The target was the galactitol-specific phosphotransferase enzyme IIB component, part of a bacterial system that couples the uptake of galactitol to its phosphorylation.

Target sequence: MNKKIIFACTSGIATSAVATEKVVQYCKSQGINVDPIQSNIGTIGKQDGMADLIIVTSAVKTELTTPVLNGLPLLTGFGEEELLEKIVAILKK

Starting minibinder, 94 residues: SNFMEYVLIDIALRTARQIAEEKDPEDRQDAVNQLKLVVQALARRIIKKKDREVLPLFAKAVDEVERDLRKVGLPGAIDFVKRTYNKAKKEVNN

Here is the predicted structure of the unmutated complex.
Amino acid sequence: MNKKIIFACTSGIATSAVATEKVVQYCKSQGINVDPIQSNIGTIGKQDGMADLIIVTSAVKTELTTPVLNGLPLLTGFGEEELLEKIVAILKK
Amino acid sequence: SNFMEYVLIDIALRTARQIAEEKDPEDRQDAVNQLKLVVQALARRIIKKKDREVLPLFAKAVDEVERDLRKVGLPGAIDFVKRTYNKAKKEVNN
Repeated sequence: MNKKIIFACTSGIATSAVATEKVVQYCKSQGINVDPIQSNIGTIGKQDGMADLIIVTSAVKTELTTPVLNGLPLLTGFGEEELLEKIVAILKK
Repeated sequence: SNFMEYVLIDIALRTARQIAEEKDPEDRQDAVNQLKLVVQALARRIIKKKDREVLPLFAKAVDEVERDLRKVGLPGAIDFVKRTYNKAKKEVNN
């Protein structure tokens, strides 16, 4: 399965790279190939419908049709496994 | 290497600025809760590694976070952040 995930963070490439690596590796272990797209929080409104999932790395609310998840657990470690399982469940729909 | 600690510091600083600018009380509280988790994760990593290099950077971040949280009057959150830093400082110097 080939899926697209937009990673929209408020900080630099380094934050996005950590989240991206964890998600891509976990999804690969579950039989899902992820095409990661780096973006920023200010432009994700224009990207609605372009990806299977949007992961933000900050406490922000959005009103998009594309599923949006808060990816901070990928950085803090608190609730990381539950988030990764939720990501895969969304992508397998 | 201290890559994750620098990332967590950056997120803490940005979350504090978001809290200071957020006008919706419910959204602000969500951001406060996330700030607490980020600061705890940073402290946990510093303690585990006995990280004397990152500790002064964490101290500076706490001062900047406090400045932003005072803009909206969040003494409980300020206290939490300061206590979390002080625990890490004590454990590193122990």

The site on the target combined a largely nonpolar group of helical residues (A14, T15, V18, L72, L75 and T76) with loops bearing T10 and S11, the stretch from T57 to K61, and F78. The starting design addressed it with two helices. The first ran from the target's V18 and L75 past T10 and S11, while the second reached from the target's K61 to F78.

All structures and binding effects described here came from computation, and none from measurement. Each mutant was made from the best design so far and compared with it, and every substitution was in the binder.

## Mutant 1: L8→D

L8, in the binder's first helix, only grazed the target's L75 and T76. When it became aspartate, predicted affinity fell. The mutant could not be placed reliably on the target, possibly because a carboxylate is costly to shield from water beside a nonpolar patch.

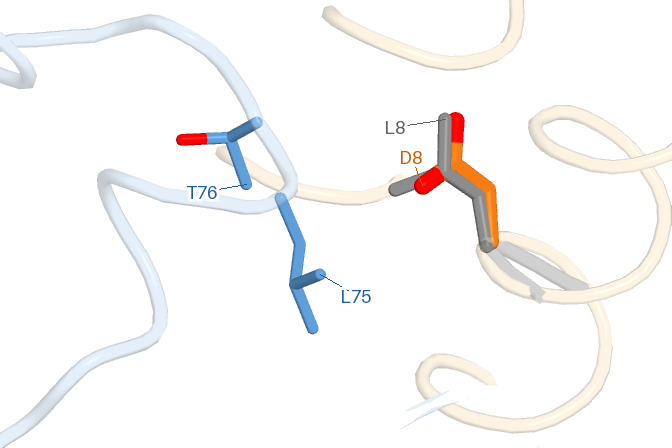
L8→D laid onto the earlier design's pose, with the old side chain in gray, the new one in orange and the target's L75 and T76 in blue. These views use one predicted model apiece and draw its polar contacts as dashes; the text goes by what most predictions agree on, which may be fewer bonds.

## Mutant 2: Q34→E

Glutamate replaced Q34, a second-helix residue that lay against the target's A59 and L72. Predicted binding was weaker, and no dependable binding mode emerged. Since the two side chains have nearly the same shape, the likely cause was the added charge or the loss of the amide's hydrogen-bond donor.

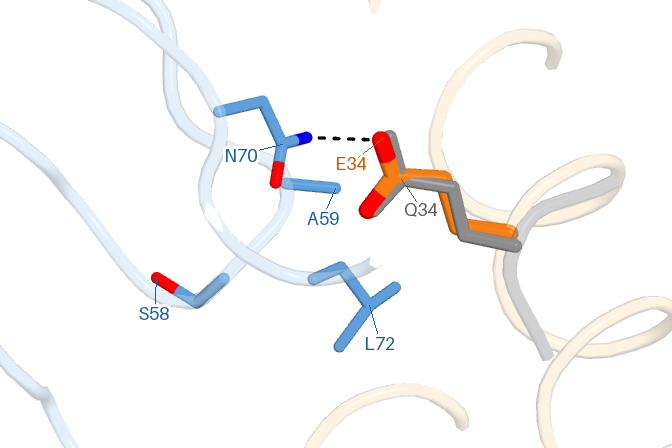
Q34→E beside the target's S58, A59, N70 and L72.

## Mutant 3: M4→Y

Near the start of the first helix, M4 rested on the target's V18 and L75. Tyrosine there made a poorer predicted binder, whose position on the target was uncertain. A rigid ring with a polar tip may have fitted badly where flexible methionine could adapt.

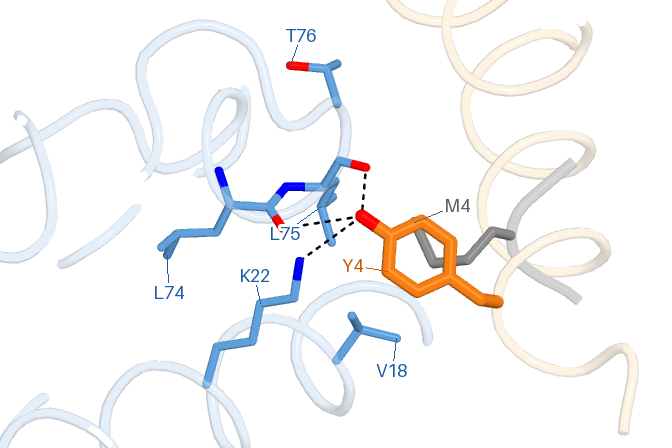
M4→Y with the target's V18, K22, L74, L75 and T76.

## Mutant 4: L8→A + R14→K

Two first-helix side chains were shortened: L8, at the edge of the target's L75 and T76, and R14, which lay along the target's T10 and S11 and hydrogen-bonded to the T10 backbone. Predicted affinity fell. The modelled complex was too uncertain to show contacts, and either the loss of nonpolar bulk or the loss of the guanidinium group could have been responsible.

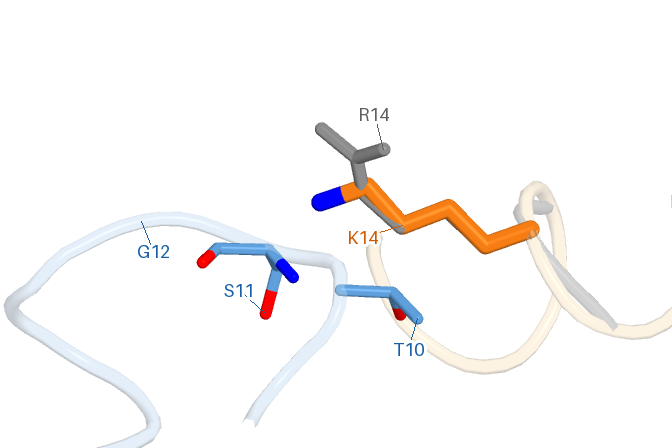
R14→K laid onto the earlier design's pose, near the target's T10, S11 and G12.

## Mutant 5: R14→E + Q40→L

This mutant reversed the charge of R14, the partner of the target's T10 and S11, and put leucine in place of Q40, which leaned on the target's F78 from the second helix. Predicted binding was far stronger, and both substitutions were carried forward.

L40 kept the contact with F78, whereas E14 only brushed T10 and S11. The binder's E22 gained a salt bridge to the target's K61. Meanwhile the binder's D10 lost its hydrogen bond to S11, Q18 its bond to the target's A59 backbone, and Q34 its packing against A59. Leucine plausibly suited the aromatic ring better than a polar amide had, but neither substitution was tried alone, so the credit could not be divided.

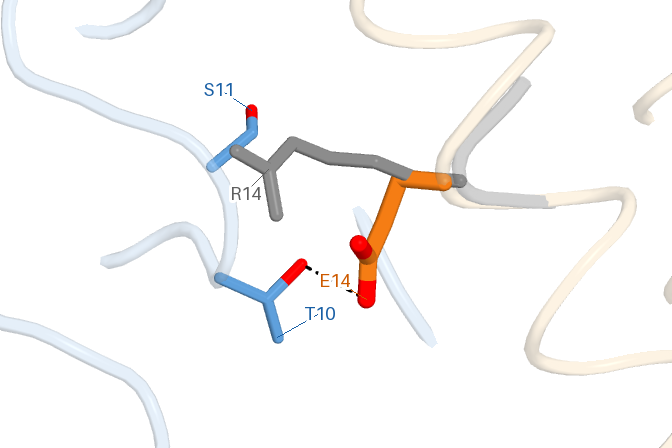
R14→E next to the target's T10 and S11.

## Mutant 6: I11→R + E14→N

In the first helix, I11 sat against the target's L72 and L75, and E14 was in light contact with its T10 and S11. With arginine and asparagine in their places, predicted affinity fell.

R11 lay against the target's T57 and hydrogen-bonded to both its side chain and its backbone, and N14 met S11, but the binder's V7 came away from the target's T15. The new polar bonds perhaps failed to repay the lost nonpolar packing, although either substitution could have contributed.

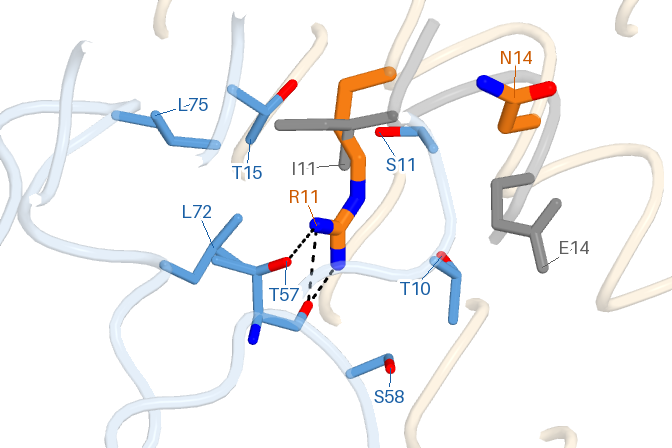
I11→R + E14→N among the target's T10, S11, T15, T57, S58, L72 and L75.

## Mutant 7: E14→V + A41→I

Branched nonpolar residues replaced E14, at the fringe of the target's T10 and S11, and A41, which nestled against its T76 and F78 from the second helix. The result was a much poorer predicted binder with no trustworthy pose. Isoleucine may have overfilled a space suited to a methyl group, though valine, a relatively poor helix former, could share the blame.

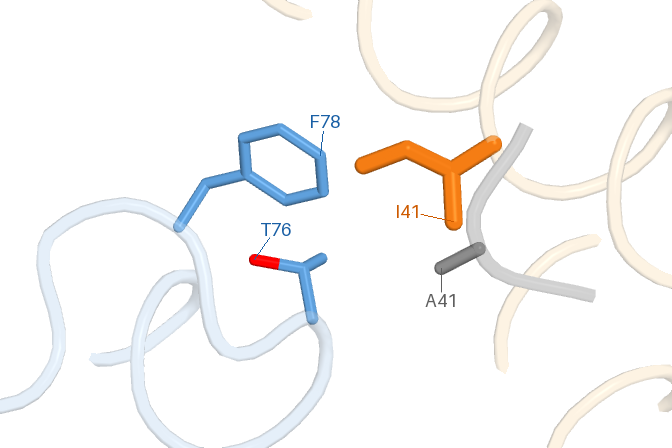
A41→I facing the target's T76 and F78.

## Mutant 8: M4→V

M4, which spanned the target's V18 and L75, was shortened to valine. Predicted binding weakened. V4 still touched V18 but no longer reached L75, suggesting that nonpolar character needed to come with sufficient length here.

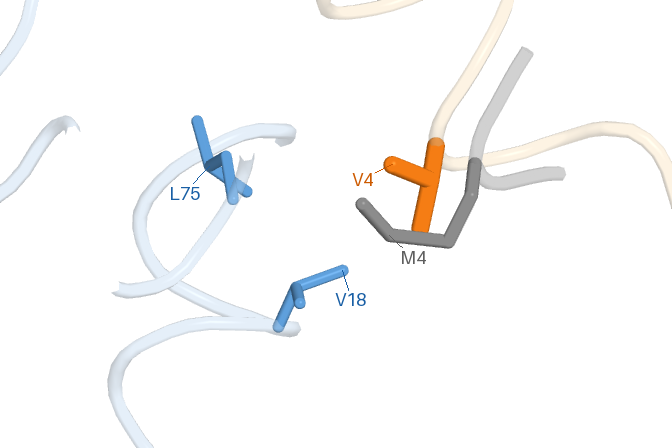
M4→V beside the target's V18 and L75.

## Mutant 9: R44→K

In the second helix, R44 lay against the target's F78. Exchanging it for lysine left predicted affinity about the same, and the substitution was not kept. K44 made no persistent contact with the target, so the arginine's packing had probably been worth little.

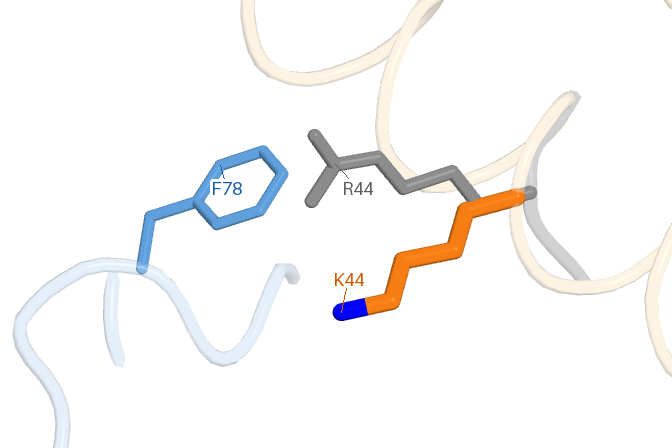
R44→K near the target's F78.

## Mutant 10: R44→M

The same arginine beside the target's F78 was next changed to methionine. Predicted binding was essentially unchanged, and arginine stayed. M44 did rest on the ring, but neither this contact nor the removal of the charge appeared to offer an advantage.

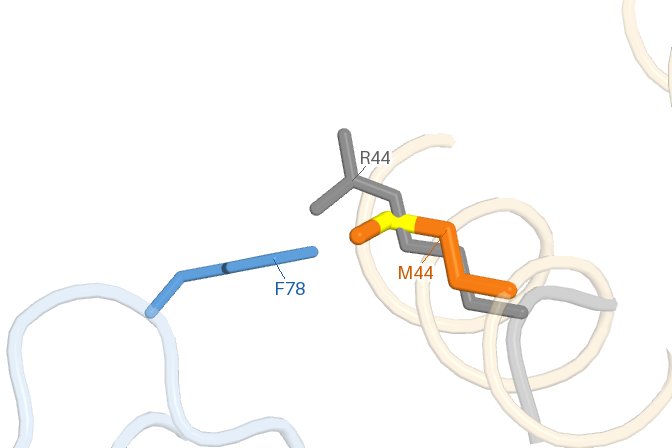
R44→M with the target's F78.

## Mutant 11: M4→L

Leucine took the place of M4 over the target's V18 and L75. This mutant was a comparable predicted binder and was not adopted. L4 held L75 and gave up V18, the reverse of valine's pattern, which suggested that L75 was the more valuable of the two contacts.

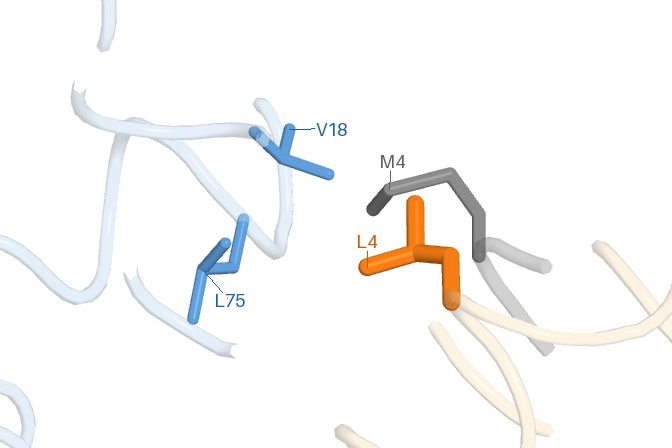
M4→L alongside the target's V18 and L75.

## Mutant 12: L8→V + E14→Q

In the best design so far, L8 pressed against the target's L75, while E14 skimmed its T10 and S11. On changing them to valine and glutamine, predicted affinity fell sharply, and no reliable complex was obtained. Shortening L8 may have cost the L75 contact, in keeping with the aspartate and alanine mutants, but the effect of neutralizing E14 could not be separated out.

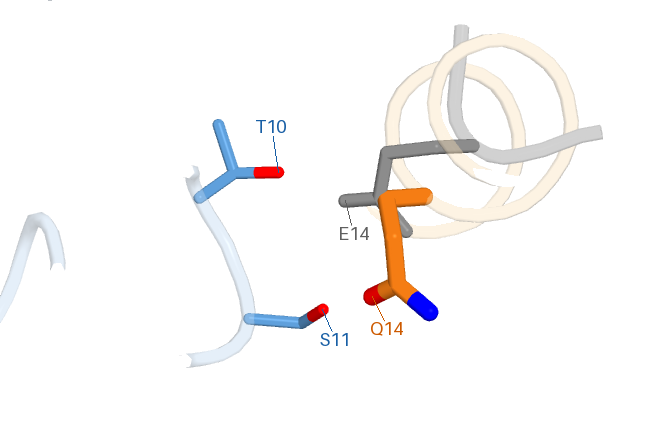
E14→Q by the target's T10 and S11.

## Mutant 13: D10→N + R44→I

Asparagine replaced D10, a first-helix residue that scarcely reached the target's S11, and isoleucine replaced R44 on the target's F78. Predicted affinity held roughly level, and neither was retained.

N10 hydrogen-bonded to S11 and I44 stayed against F78. Elsewhere the binder's Q34 regained the target's A59, while E22 lost its salt bridge to the target's K61. These changes may have cancelled, or each may have been minor.

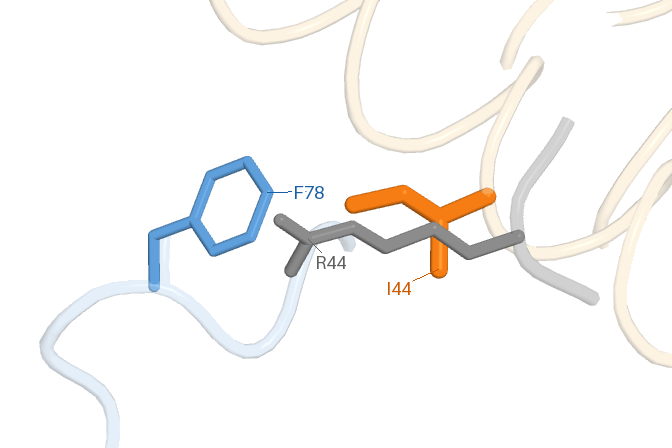
R44→I beside the target's F78.

## Mutant 14: V7→P

V7, in the first helix, sat on the target's T15. With proline there, predicted binding was weaker. P7 had no lasting contact with the target, and because proline lacks a backbone amide hydrogen, it may also have disturbed the helix carrying the binder's M4 and L8.

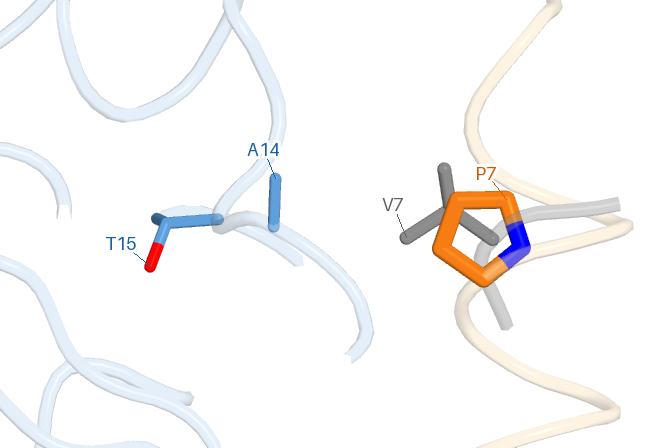
V7→P opposite the target's A14 and T15.

## Mutant 15: Q18→T

Farther along the first helix, Q18 made only glancing contact with the target's T10 and S58. Threonine made little difference to predicted affinity, so glutamine remained. The shorter T18 did not consistently touch the target, implying that the position contributed little in this design.

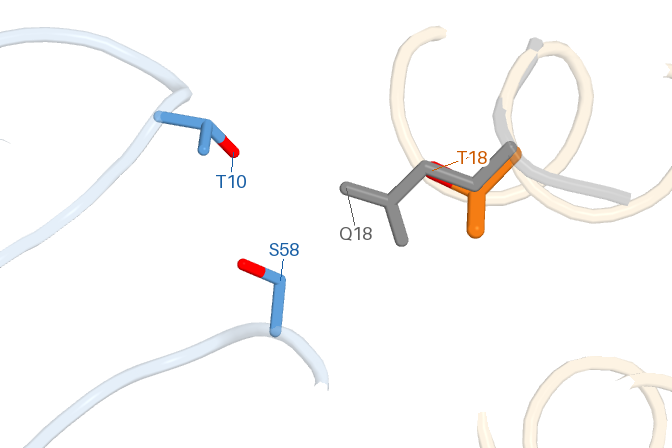
Q18→T near the target's T10 and S58.

## Mutant 16: M4→F + A41→N

Larger side chains were substituted for M4, on the target's V18 and L75, and A41, against its T76 and F78. Predicted binding was much weaker, and the binder's placement was uncertain. Crowding was plausible at both positions, given the earlier results with tyrosine at 4 and isoleucine at 41, but the pair did not reveal which mattered more.

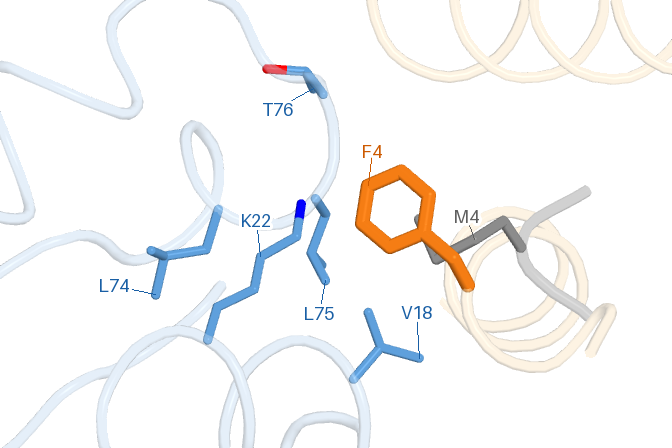
M4→F with the target's V18, K22, L74, L75 and T76.

## Mutant 17: I11→L

I11, lodged against the target's L72 and L75, was exchanged for its isomer leucine. Predicted affinity rose, and this mutant became the best design so far.

L11 itself only lightly touched the target's S11, L72 and L75. The binder's L37 gained contact with L72 as its V38 lost it, and V7 parted from the target's T15. These contacts did not clearly explain the gain. Leucine's greater helix propensity, or a small resettling of the helices, might have contributed.

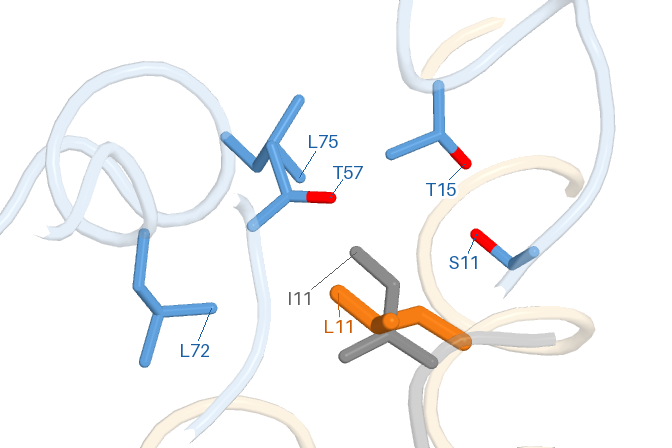
I11→L among the target's S11, T15, T57, L72 and L75.

## Mutant 18: D27→V

Early in the second helix, D27 lay against the target's K61 and formed a salt bridge with it. Valine in its place gave a far better predicted binder, and the substitution was kept.

V27 covered the target's A59 and V60 as well as K61. The binder's V7 returned to the target's T15, and E14 gained hydrogen bonds to the target's T10 and the backbone of S11. Hydrogen bonds from the binder's Q18 and Q34 to the target's T10 and N70, respectively, were lost. Burying the loop's nonpolar surface, including the hydrocarbon stem of the lysine, was probably worth more than an ion pair competing with water.

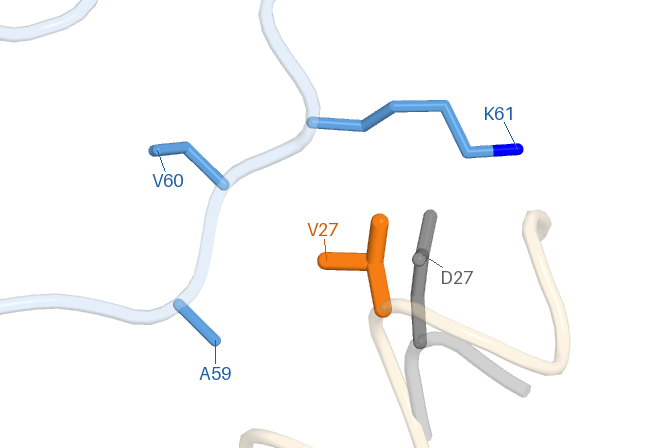
D27→V against the target's A59, V60 and K61.

## The final design

The best design overall was mutant 18, which carried I11→L + R14→E + D27→V + Q40→L. Its predicted binding was far stronger than that of the start, and its interface was modelled with confidence.

Final sequence: SNFMEYVLIDLALETARQIAEEKDPEVRQDAVNQLKLVVLALARRIIKKKDREVLPLFAKAVDEVERDLRKVGLPGAIDFVKRTYNKAKKEVNN

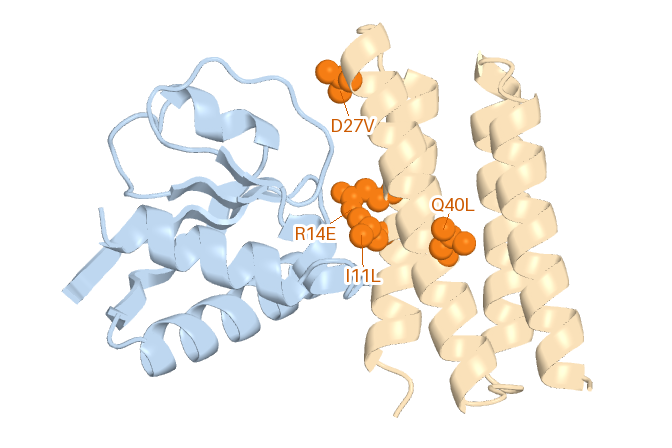
The whole final complex, with the target in pale blue, the binder in pale orange and the side chains that differ from the start as orange spheres.

## What the target wants from a binder

The predictions favored aliphatic side chains of the right size and shape across most of the site. On the binder's first helix, that meant methionine or leucine at 4 and leucines at 8 and 11, gathered around the target's L75, with V7 on the target's T15. On the second helix, it meant valine at 27 against the target's A59 to K61, and L37, L40 and a small A41 around the target's F78. Single substitutions established the predicted gains from L11 and V27, whereas positions 40 and 41 were varied only in pairs and 37 was never changed.

Polar binder residues completed the favored interface. E14, also varied only in pairs, hydrogen-bonded to the target's T10 and S11, a neutral Q34 bonded to the target's T57 backbone, and D24 and E26 formed salt bridges with the target's K61. Binder positions 10, 18 and 44 tolerated the changes tried.

The predictions argued against a negative charge at binder positions 8 or 34, tyrosine or a short side chain at 4, and proline at 7. Less directly, they disfavored arginine at 11, a smaller residue at 8 and a larger one at 41. An added hydrogen bond or a preserved salt bridge was by itself a poor guide to predicted affinity.